# Designing a minibinder against a cyclo-ligase

Our target was 5-formyltetrahydrofolate cyclo-ligase from Algiphilus sp., with this sequence, which may be one domain of the enzyme: MSSDREALRRAGRRARLQIAPSARRRAARRAAIHARFLARRVQARNIGAYIAYGSELDTQPLLTMLCEEPRTTLYLPRITRDRRMAFQQWFGGPLRAGAFGIPSPVTGPRCFAGALDLILLPLVAFDGAGSRLGAGAGYYDRYLAQAPRHRPFICGYAFAAQEVDVIERAPWDIPLQGIVTESGFRRLSR

Our starting design was a helical minibinder of 66 residues: MTAEEFVRRLNRVAKERGFEAALRIVVARARREGPKEFLSSQRELGRETANPLLLSLVKHAFRRLA

Predicted structure:
């Protein structure tokens, strides 16, 4: 069976859009609890997350819970003018929404220069081997390829319905090590 | 000043002057009004309103005043 990456993206987006609003809200709350438990279990101090967009699993409950966690520092992605991704510490304060889909700098501290312990990242589709499809811009893959020697624990954050059977991996794709959904945390094999 | 007005002030200060400036405001008020009672009330408000900035400010204010 040939995997068509764009067909799989369409399937993943369709699966997200079909989830009823109340189920989406429940999933967001449950996934946030699972991610918090994961963060505590692995003693993550520096955590990368993101602001959900469109039909993505809502991150508001996750972000709120992590801002309250006593020993964590939360970071959000910032896309620089050269289209690279960096992480910037976020204390729960106001964010500037990017016009025309172009990210704008968040007012506040400079970009984080250290290593994340845990990164929760968005995706359109994933499989049991840790392959994933993003929106197609490659920001996370480029960021993770240049991460320091020891890498963060790389964890997807998604609805369970976004799992597909097989995704054919490109050579530069960085695989997930785990996934959090409304159903729980699962470690993913190579 | 109402709770809503105070939270709006914290948001504005955090945006314009940064987190530490907003934290100093919270710490100063907590000292005047009783740190444990004030910060606990603000934590409950942050949870009820799902306000990540307020929860973060309370977390750091407890540490500052511990």
């Amino acid at each position: 069976m040939s995997s068509d990456r764009e067909a799989l993206r369409r399937a993943g987006r369709r699966a997200r859009l079909q989830i009823a609003p109340s189920a989406r809200r429940r999933a967001a709350r449950r996934a946030a609890i699972h991610a918090r438990f994961l963060a505590r279990r692995v003693q993550a101090r520096n955590i990368g997350a993101y602001i959900a967009y469109g039909s993505e699993l809502d991150t508001q409950p996750l972000l709120t819970m992590l801002c309250e966690e006593p020993r964590t520092t939360l970071y959000l992605p910032r896309i620089t003018r050269d289209r690279r991704m960096a992480f910037q510490q976020w204390f729960g304060g106001p964010l500037r929404a990017g016009a025309f889909g172009i990210p704008s700098p968040v007012t506040g501290p400079r970009c984080f220069a250290g290593a994340l312990d845990l990164i929760l990242l968005p995706l359109v589709a994933f499989d049991g081997a840790g392959s994933r499809l993003g929106a197609g811009a490659g920001y996370y893959d480029r960021y993770l390829a240049q991460a320091p020697r020891h890498r963060p624990f790389i964890c997807g954050y998604a609805f369970a319905a976004q799992e597909v059977d097989v995704i054919e991996r490109a050579p530069w794709d960085i695989p997930l090590q785990g996934i959090v959904t409304e159903s729980g945390f699962r470690r993913l094999s190579r | 000043m109402t709770a809503e007005e105070f939270v709006r002030r914290l948001n504005r200060v955090a945006k314009e002057r940064g987190f530490e400036a907003a934290l100093r405001i919270v710490v100063a008020r907590a000292r005047r009004e009783g740190p444990k009672e004030f910060l606990s009330s603000q934590r409950e408000l942050g949870r009820e309103t799902a306000n990540p900035l307020l929860l973060s400010l309370v977390k750091h204010a407890f540490r500052r005043l511990a």

Let's get our bearings on the site. The target offered a helical stretch from Q60 to E68, the loop after it containing E69, P70 and T72, and another loop running from W90 to P94. All the structures and outcomes you will meet came from computer prediction, and real binding may differ.

The binder laid its helix 4 across this surface, with P52, L53, L55, S56, K59 and R63 facing the target. Around it, the binder's K15 rested on target P94, F19 on target F91, and R47 formed a salt bridge with target E68. In the loop before helix 4, A50 made a backbone hydrogen bond to target Q60.

A script chose the substitutions, all in the binder, and each mutant was built on the best design so far and compared with it.

## The target's F91 loop and E68

We began with F19->Y + L53->Q, and the predicted effect was strongly negative. Binder L53 had lain against target G92 and G93, with a hydrogen bond between its backbone and that of G92. Glutamine made this position polar, while tyrosine added a hydroxyl to the ring resting on target F91. The mutant had no reliable placement on the target, so we could not tell which change mattered.

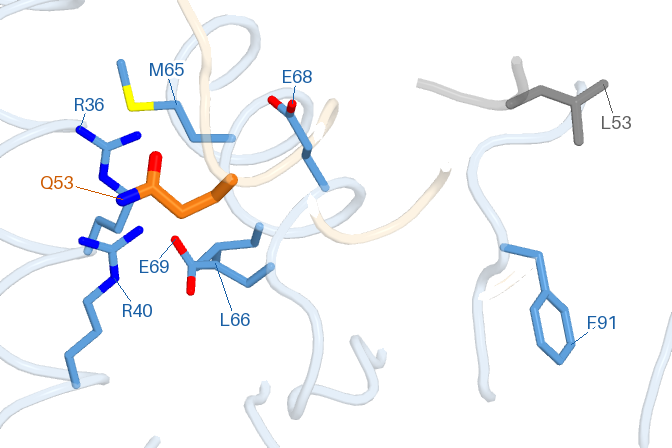
L53->Q laid onto the earlier pose, with target residues including E68, E69 and F91; in the close-ups, old side chains are gray, new ones orange and target residues blue. Here and below, any dashes link polar atoms that lie close in one sampled model; the description keeps to bonds found in a majority of the models.

R43->Y was predicted to bind much more weakly. This arginine, on the binder's helix 3, had only grazed target E68, yet with tyrosine there the prediction could not settle on a complex. A positive charge near that glutamate may have been useful, although so faint a contact hardly explains so large an effect.

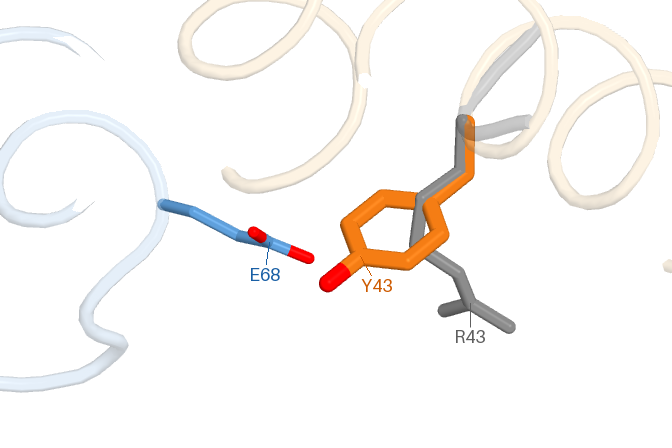
R43->Y laid onto the earlier pose, with target E68.

With F19->Y + R43->Q + L53->R, the mutant came out far behind in the prediction, with no dependable binding position. It again removed the charge near target E68, and it put a long, charged side chain where leucine had covered target G92 and G93. Either could have contributed, and the tyrosine was not tested separately here.

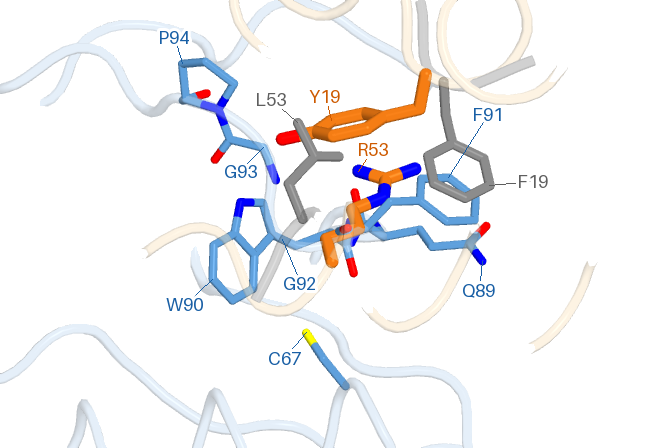
L53->R and F19->Y laid onto the earlier pose, with target C67 and the stretch from Q89 to P94.

A14->N + L53->Q + S56->T was predicted to weaken binding sharply. Binder A14, in helix 1, had no lasting contact with the target, while S56 had hydrogen-bonded to the backbone of target F91. Threonine retains the hydroxyl for such a bond, but asparagine suits a helix less well than alanine, and the leucine at 53 was gone too. With no trustworthy complex to inspect, the cause stayed open.

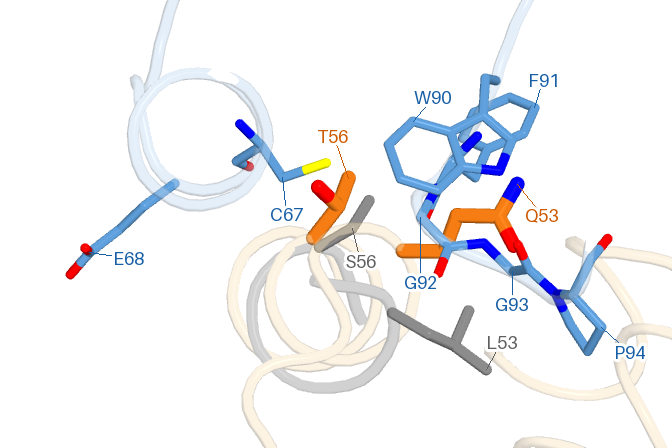
L53->Q and S56->T laid onto the earlier pose, with target C67, E68 and W90 to P94.

## Along the binder's helix 4

For A50->P + P52->G + L55->I, the predicted effect was heavily negative, and the binder found no convincing position. Proline lacks a backbone NH and restricts the chain, which could have disturbed the loop bonded to target Q60. Glycine removed the ring that had nestled against target C67, W90 and G92. Isoleucine reshaped the side chain lying on target E68. Any of these could have been costly.

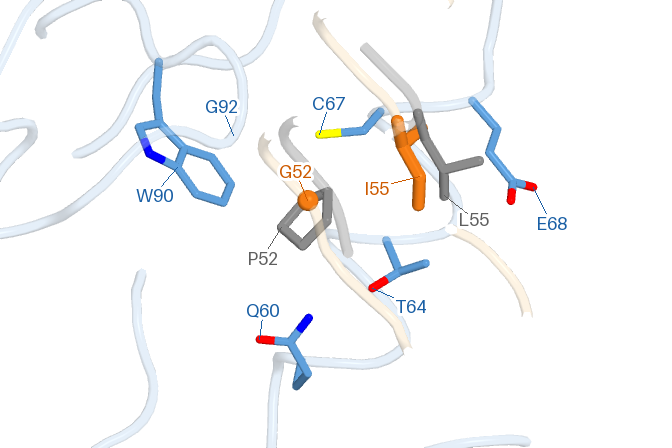
P52->G and L55->I, with target Q60, T64, C67, E68, W90 and G92.

F19->Y on its own left predicted binding about the same. The tyrosine on helix 2 rested on target F91 just as phenylalanine had, so the hydroxyl seemed to add little. It was not kept, but it told us that this substitution alone could not account for the earlier setbacks.

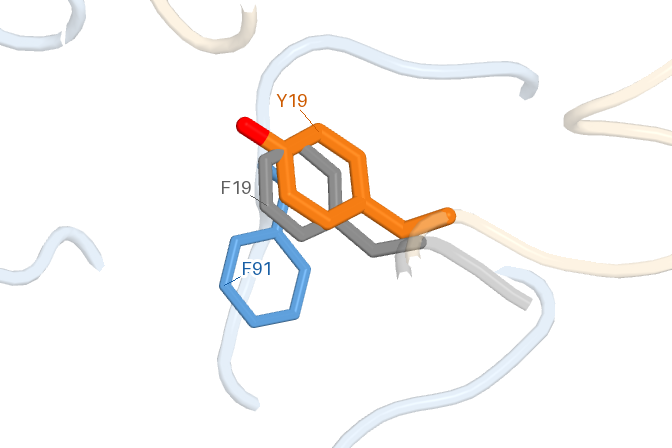
F19->Y, with target F91.

K59->Y was predicted to bind far more weakly. Binder K59 had reached along target E69 and P70 and hydrogen-bonded to the backbone of C67, E69 and T72. Think of the end of a helix, where exposed carbonyl oxygens welcome a positive amino group on a flexible arm. A rigid, neutral tyrosine probably could not stand in for that, and no reliable complex emerged.

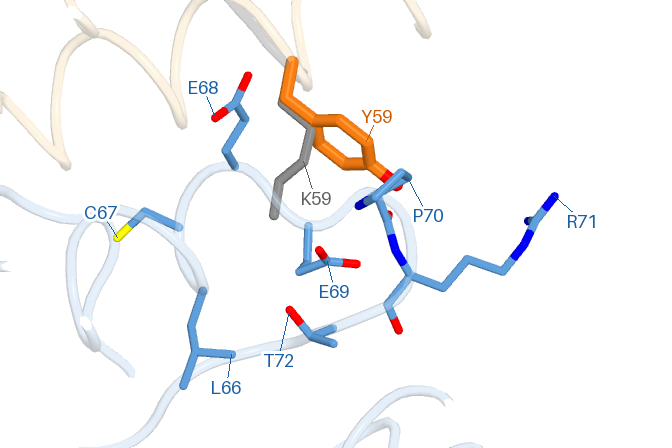
K59->Y laid onto the earlier pose, with target L66 to T72.

P52->T + S56->T came out ahead in the prediction. Binder T52 kept the proline's contacts with target C67, W90 and G92, also reached T64, and hydrogen-bonded to the G92 backbone. T56 preserved the serine's bond to the backbone of target F91 and now packed against that residue as well, plausibly through its extra methyl group. Binder K59 also settled against target C67.

Both threonines made new contacts, so we could not credit either alone. The pair was carried forward in the best design so far.

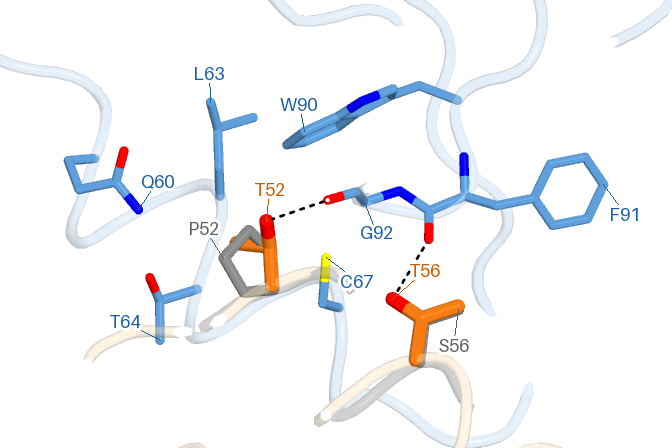
P52->T and S56->T, with target Q60, L63, T64, C67 and W90 to G92.

## Around the target's G92 and G93

L53->M was predicted to weaken binding. Methionine lay on target G92 and G93 and kept the backbone hydrogen bond to G92, just like leucine. The contacts did not explain the difference, though they showed that a hydrophobic side chain with the same partners need not be an equal replacement.

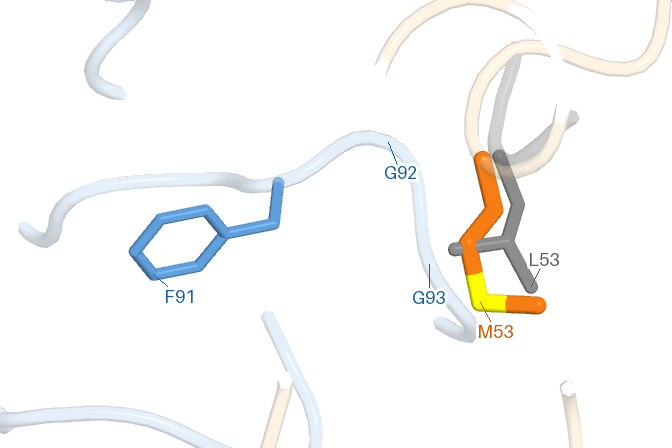
L53->M, with target F91, G92 and G93.

A14->N + T52->V + L53->Q fell far behind in the prediction and yielded no credible binding position. In the best design so far, binder A14 just brushed target T107. Valine preserved the branched shape of T52 but lacked its hydroxyl, and glutamine again replaced the leucine over the target's glycines. We could not separate these effects.

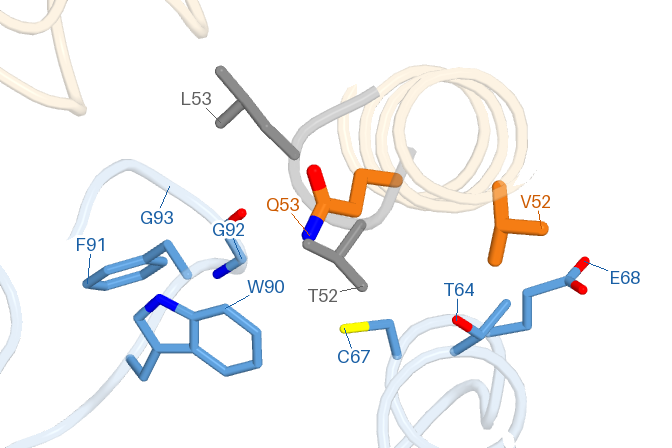
T52->V and L53->Q laid onto the earlier pose, with target T64, C67, E68 and W90 to G93.

F19->Y, now alongside the threonines at 52 and 56, again made no appreciable difference to predicted binding. Either aromatic ring lay on target F91, and the phenylalanine stayed.

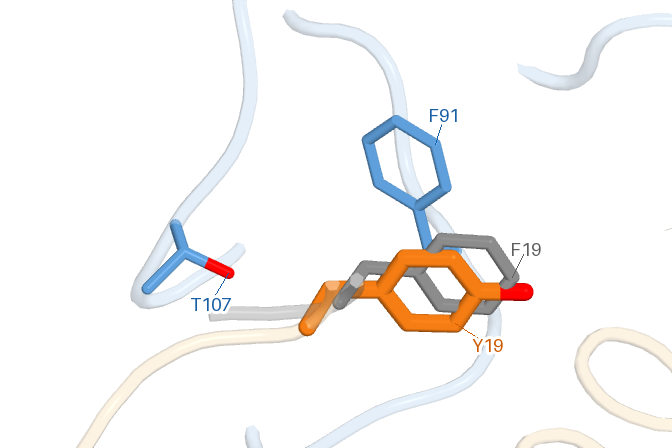
F19->Y, with target F91 and T107.

F19->Y + T52->V + L53->Q was predicted to bind more tightly. Binder V52 gave up the hydrogen bond to target G92, but kept the packing on T64, C67, W90 and G92 and extended it to L63. A nonpolar side chain plausibly suited that largely hydrophobic patch. Q53 still covered target G92 and G93, without the backbone bond, and Y19 remained on target F91.

Elsewhere, binder T56 lost its bond to the backbone of target F91. In return, binder H60 came against F91, L55 met target C67, and A50 regained its backbone bond to target Q60. All three substitutions were carried forward.

Notice how much context mattered. F19->Y + L53->Q had been strongly unfavorable in the starting design, yet belonged to a predicted improvement beside V52 and T56. And T52->V + L53->Q had fared very differently with A14->N in place of F19->Y. That cast suspicion on the asparagine, although the tyrosine might also have helped in this setting.

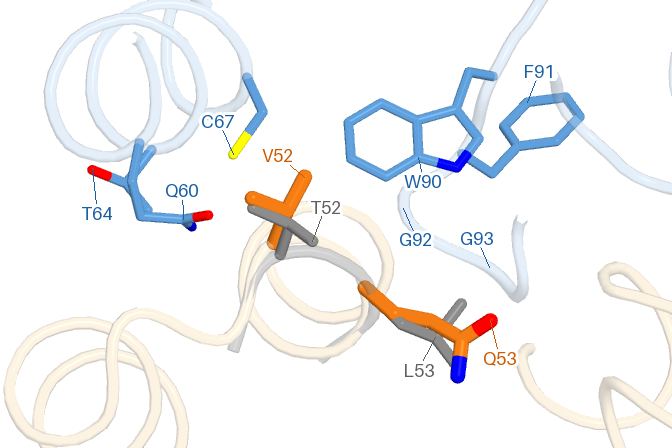
T52->V and L53->Q, with target Q60, T64, C67 and W90 to G93.

## The binder's helix 3 and the flanks of helix 4

For E44->R, the predicted effect was positive, and the arginine joined the best design so far. Neither side chain at this helix 3 position held a steady contact with the target, so direct contacts offered no explanation. Reversing the charge may have favored the approach to target E68 and E69, or steadied the binder itself.

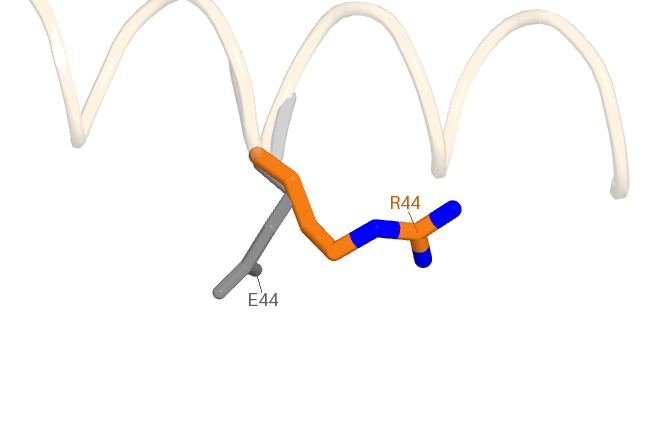
E44->R, with no target residue near enough to be drawn.

A14->N + L55->H was predicted to bind much more weakly, with no reliable placement. Binder L55 had by now been resting on target T64, C67 and E68, and a polar ring may have fitted that helical surface poorly. But A14->N, beside target T107, had accompanied large setbacks before, so we could not blame histidine alone.

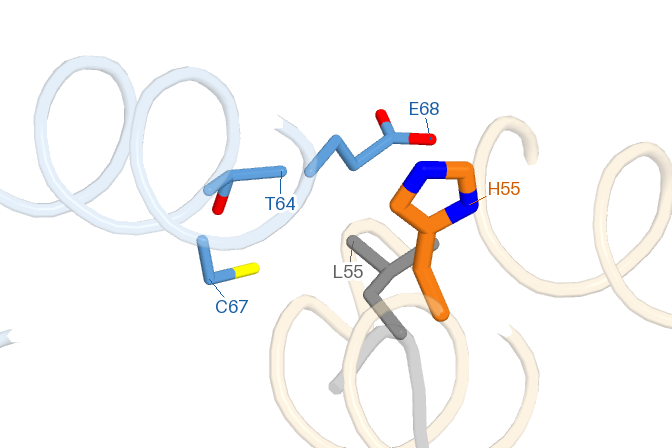
L55->H laid onto the earlier pose, with target T64, C67 and E68.

H60->M came out far behind in the prediction. Binder H60 had leaned on target F91, whereas methionine made no lasting target contact. Binder A50 also lost its packing against target Q60. The flat histidine ring presumably met F91 in a way that the flexible chain could not.

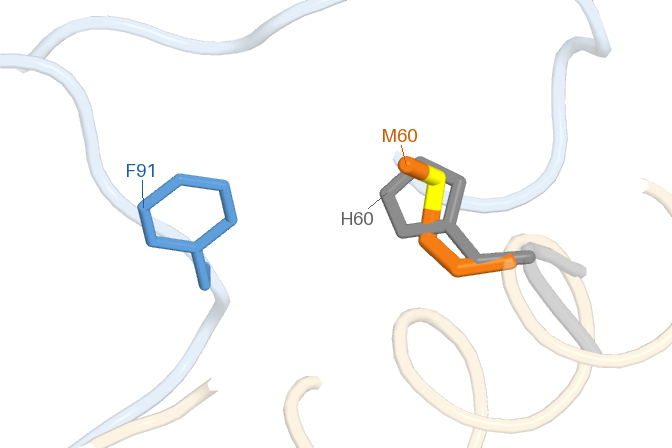
H60->M, with target F91.

T49->S + Q53->A was predicted to weaken binding greatly. Position 49, at the end of the binder's helix 3, had no steady target contact with either residue. Alanine at 53 still touched target G92, as glutamine had, but binder A50 again lost its packing on target Q60. Shortening these side chains may have shifted the loop between them, though the small change in contacts did not fully explain the result.

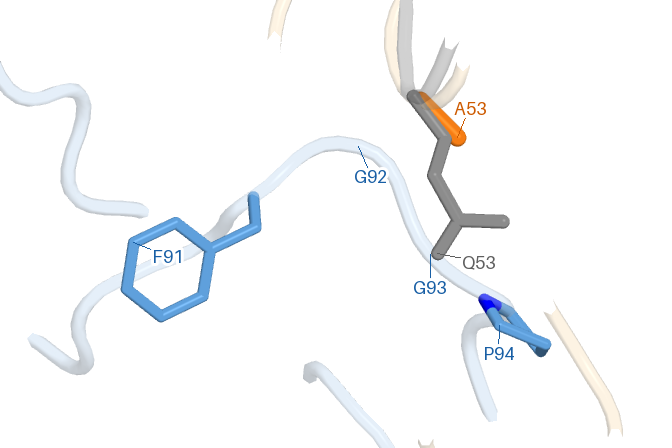
Q53->A, with target F91 to P94.

## The whole interface

The best design overall carried F19->Y + E44->R + P52->V + L53->Q + S56->T. It had a confidently modelled interface and was predicted to bind far more tightly than the starting design.

Here is its sequence: MTAEEFVRRLNRVAKERGYEAALRIVVARARREGPKEFLSSQRRLGRETANVQLLTLVKHAFRRLA

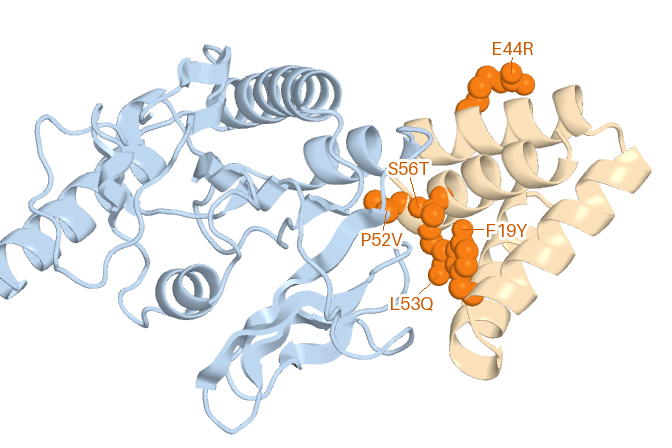
The final complex, with the target pale blue, the binder pale orange and side chains that differ from the start as orange spheres.

So what does this target want? The predictions favored a helix bridging its Q60 to E68 stretch and its F91 loop. They favored a compact, branched residue at binder position 52, with valine against target L63, T64, C67, W90 and G92, and leucine beside it at 55. Around target F91, they favored threonine at 56, histidine at 60 and an aromatic ring at 19, whether phenylalanine or tyrosine. Position 53 depended on its neighbors, with glutamine succeeding only alongside Y19, V52 and T56.

On the polar side, the predictions favored lysine at binder position 59, bonding to the target backbone at C67, E69 and T72, and arginines at 43 and 44. Binder R47 on target E68, R63 on P70, K15 on P94 and the A50 backbone on Q60 completed the interface, though none was changed alone.

The predictions argued against tyrosine at 43 or 59 and methionine at 53 or 60. They also gave reason for caution with asparagine at 14, proline at 50, glycine at 52, arginine or alanine at 53, and isoleucine or histidine at 55, although each of those was seen only in combination.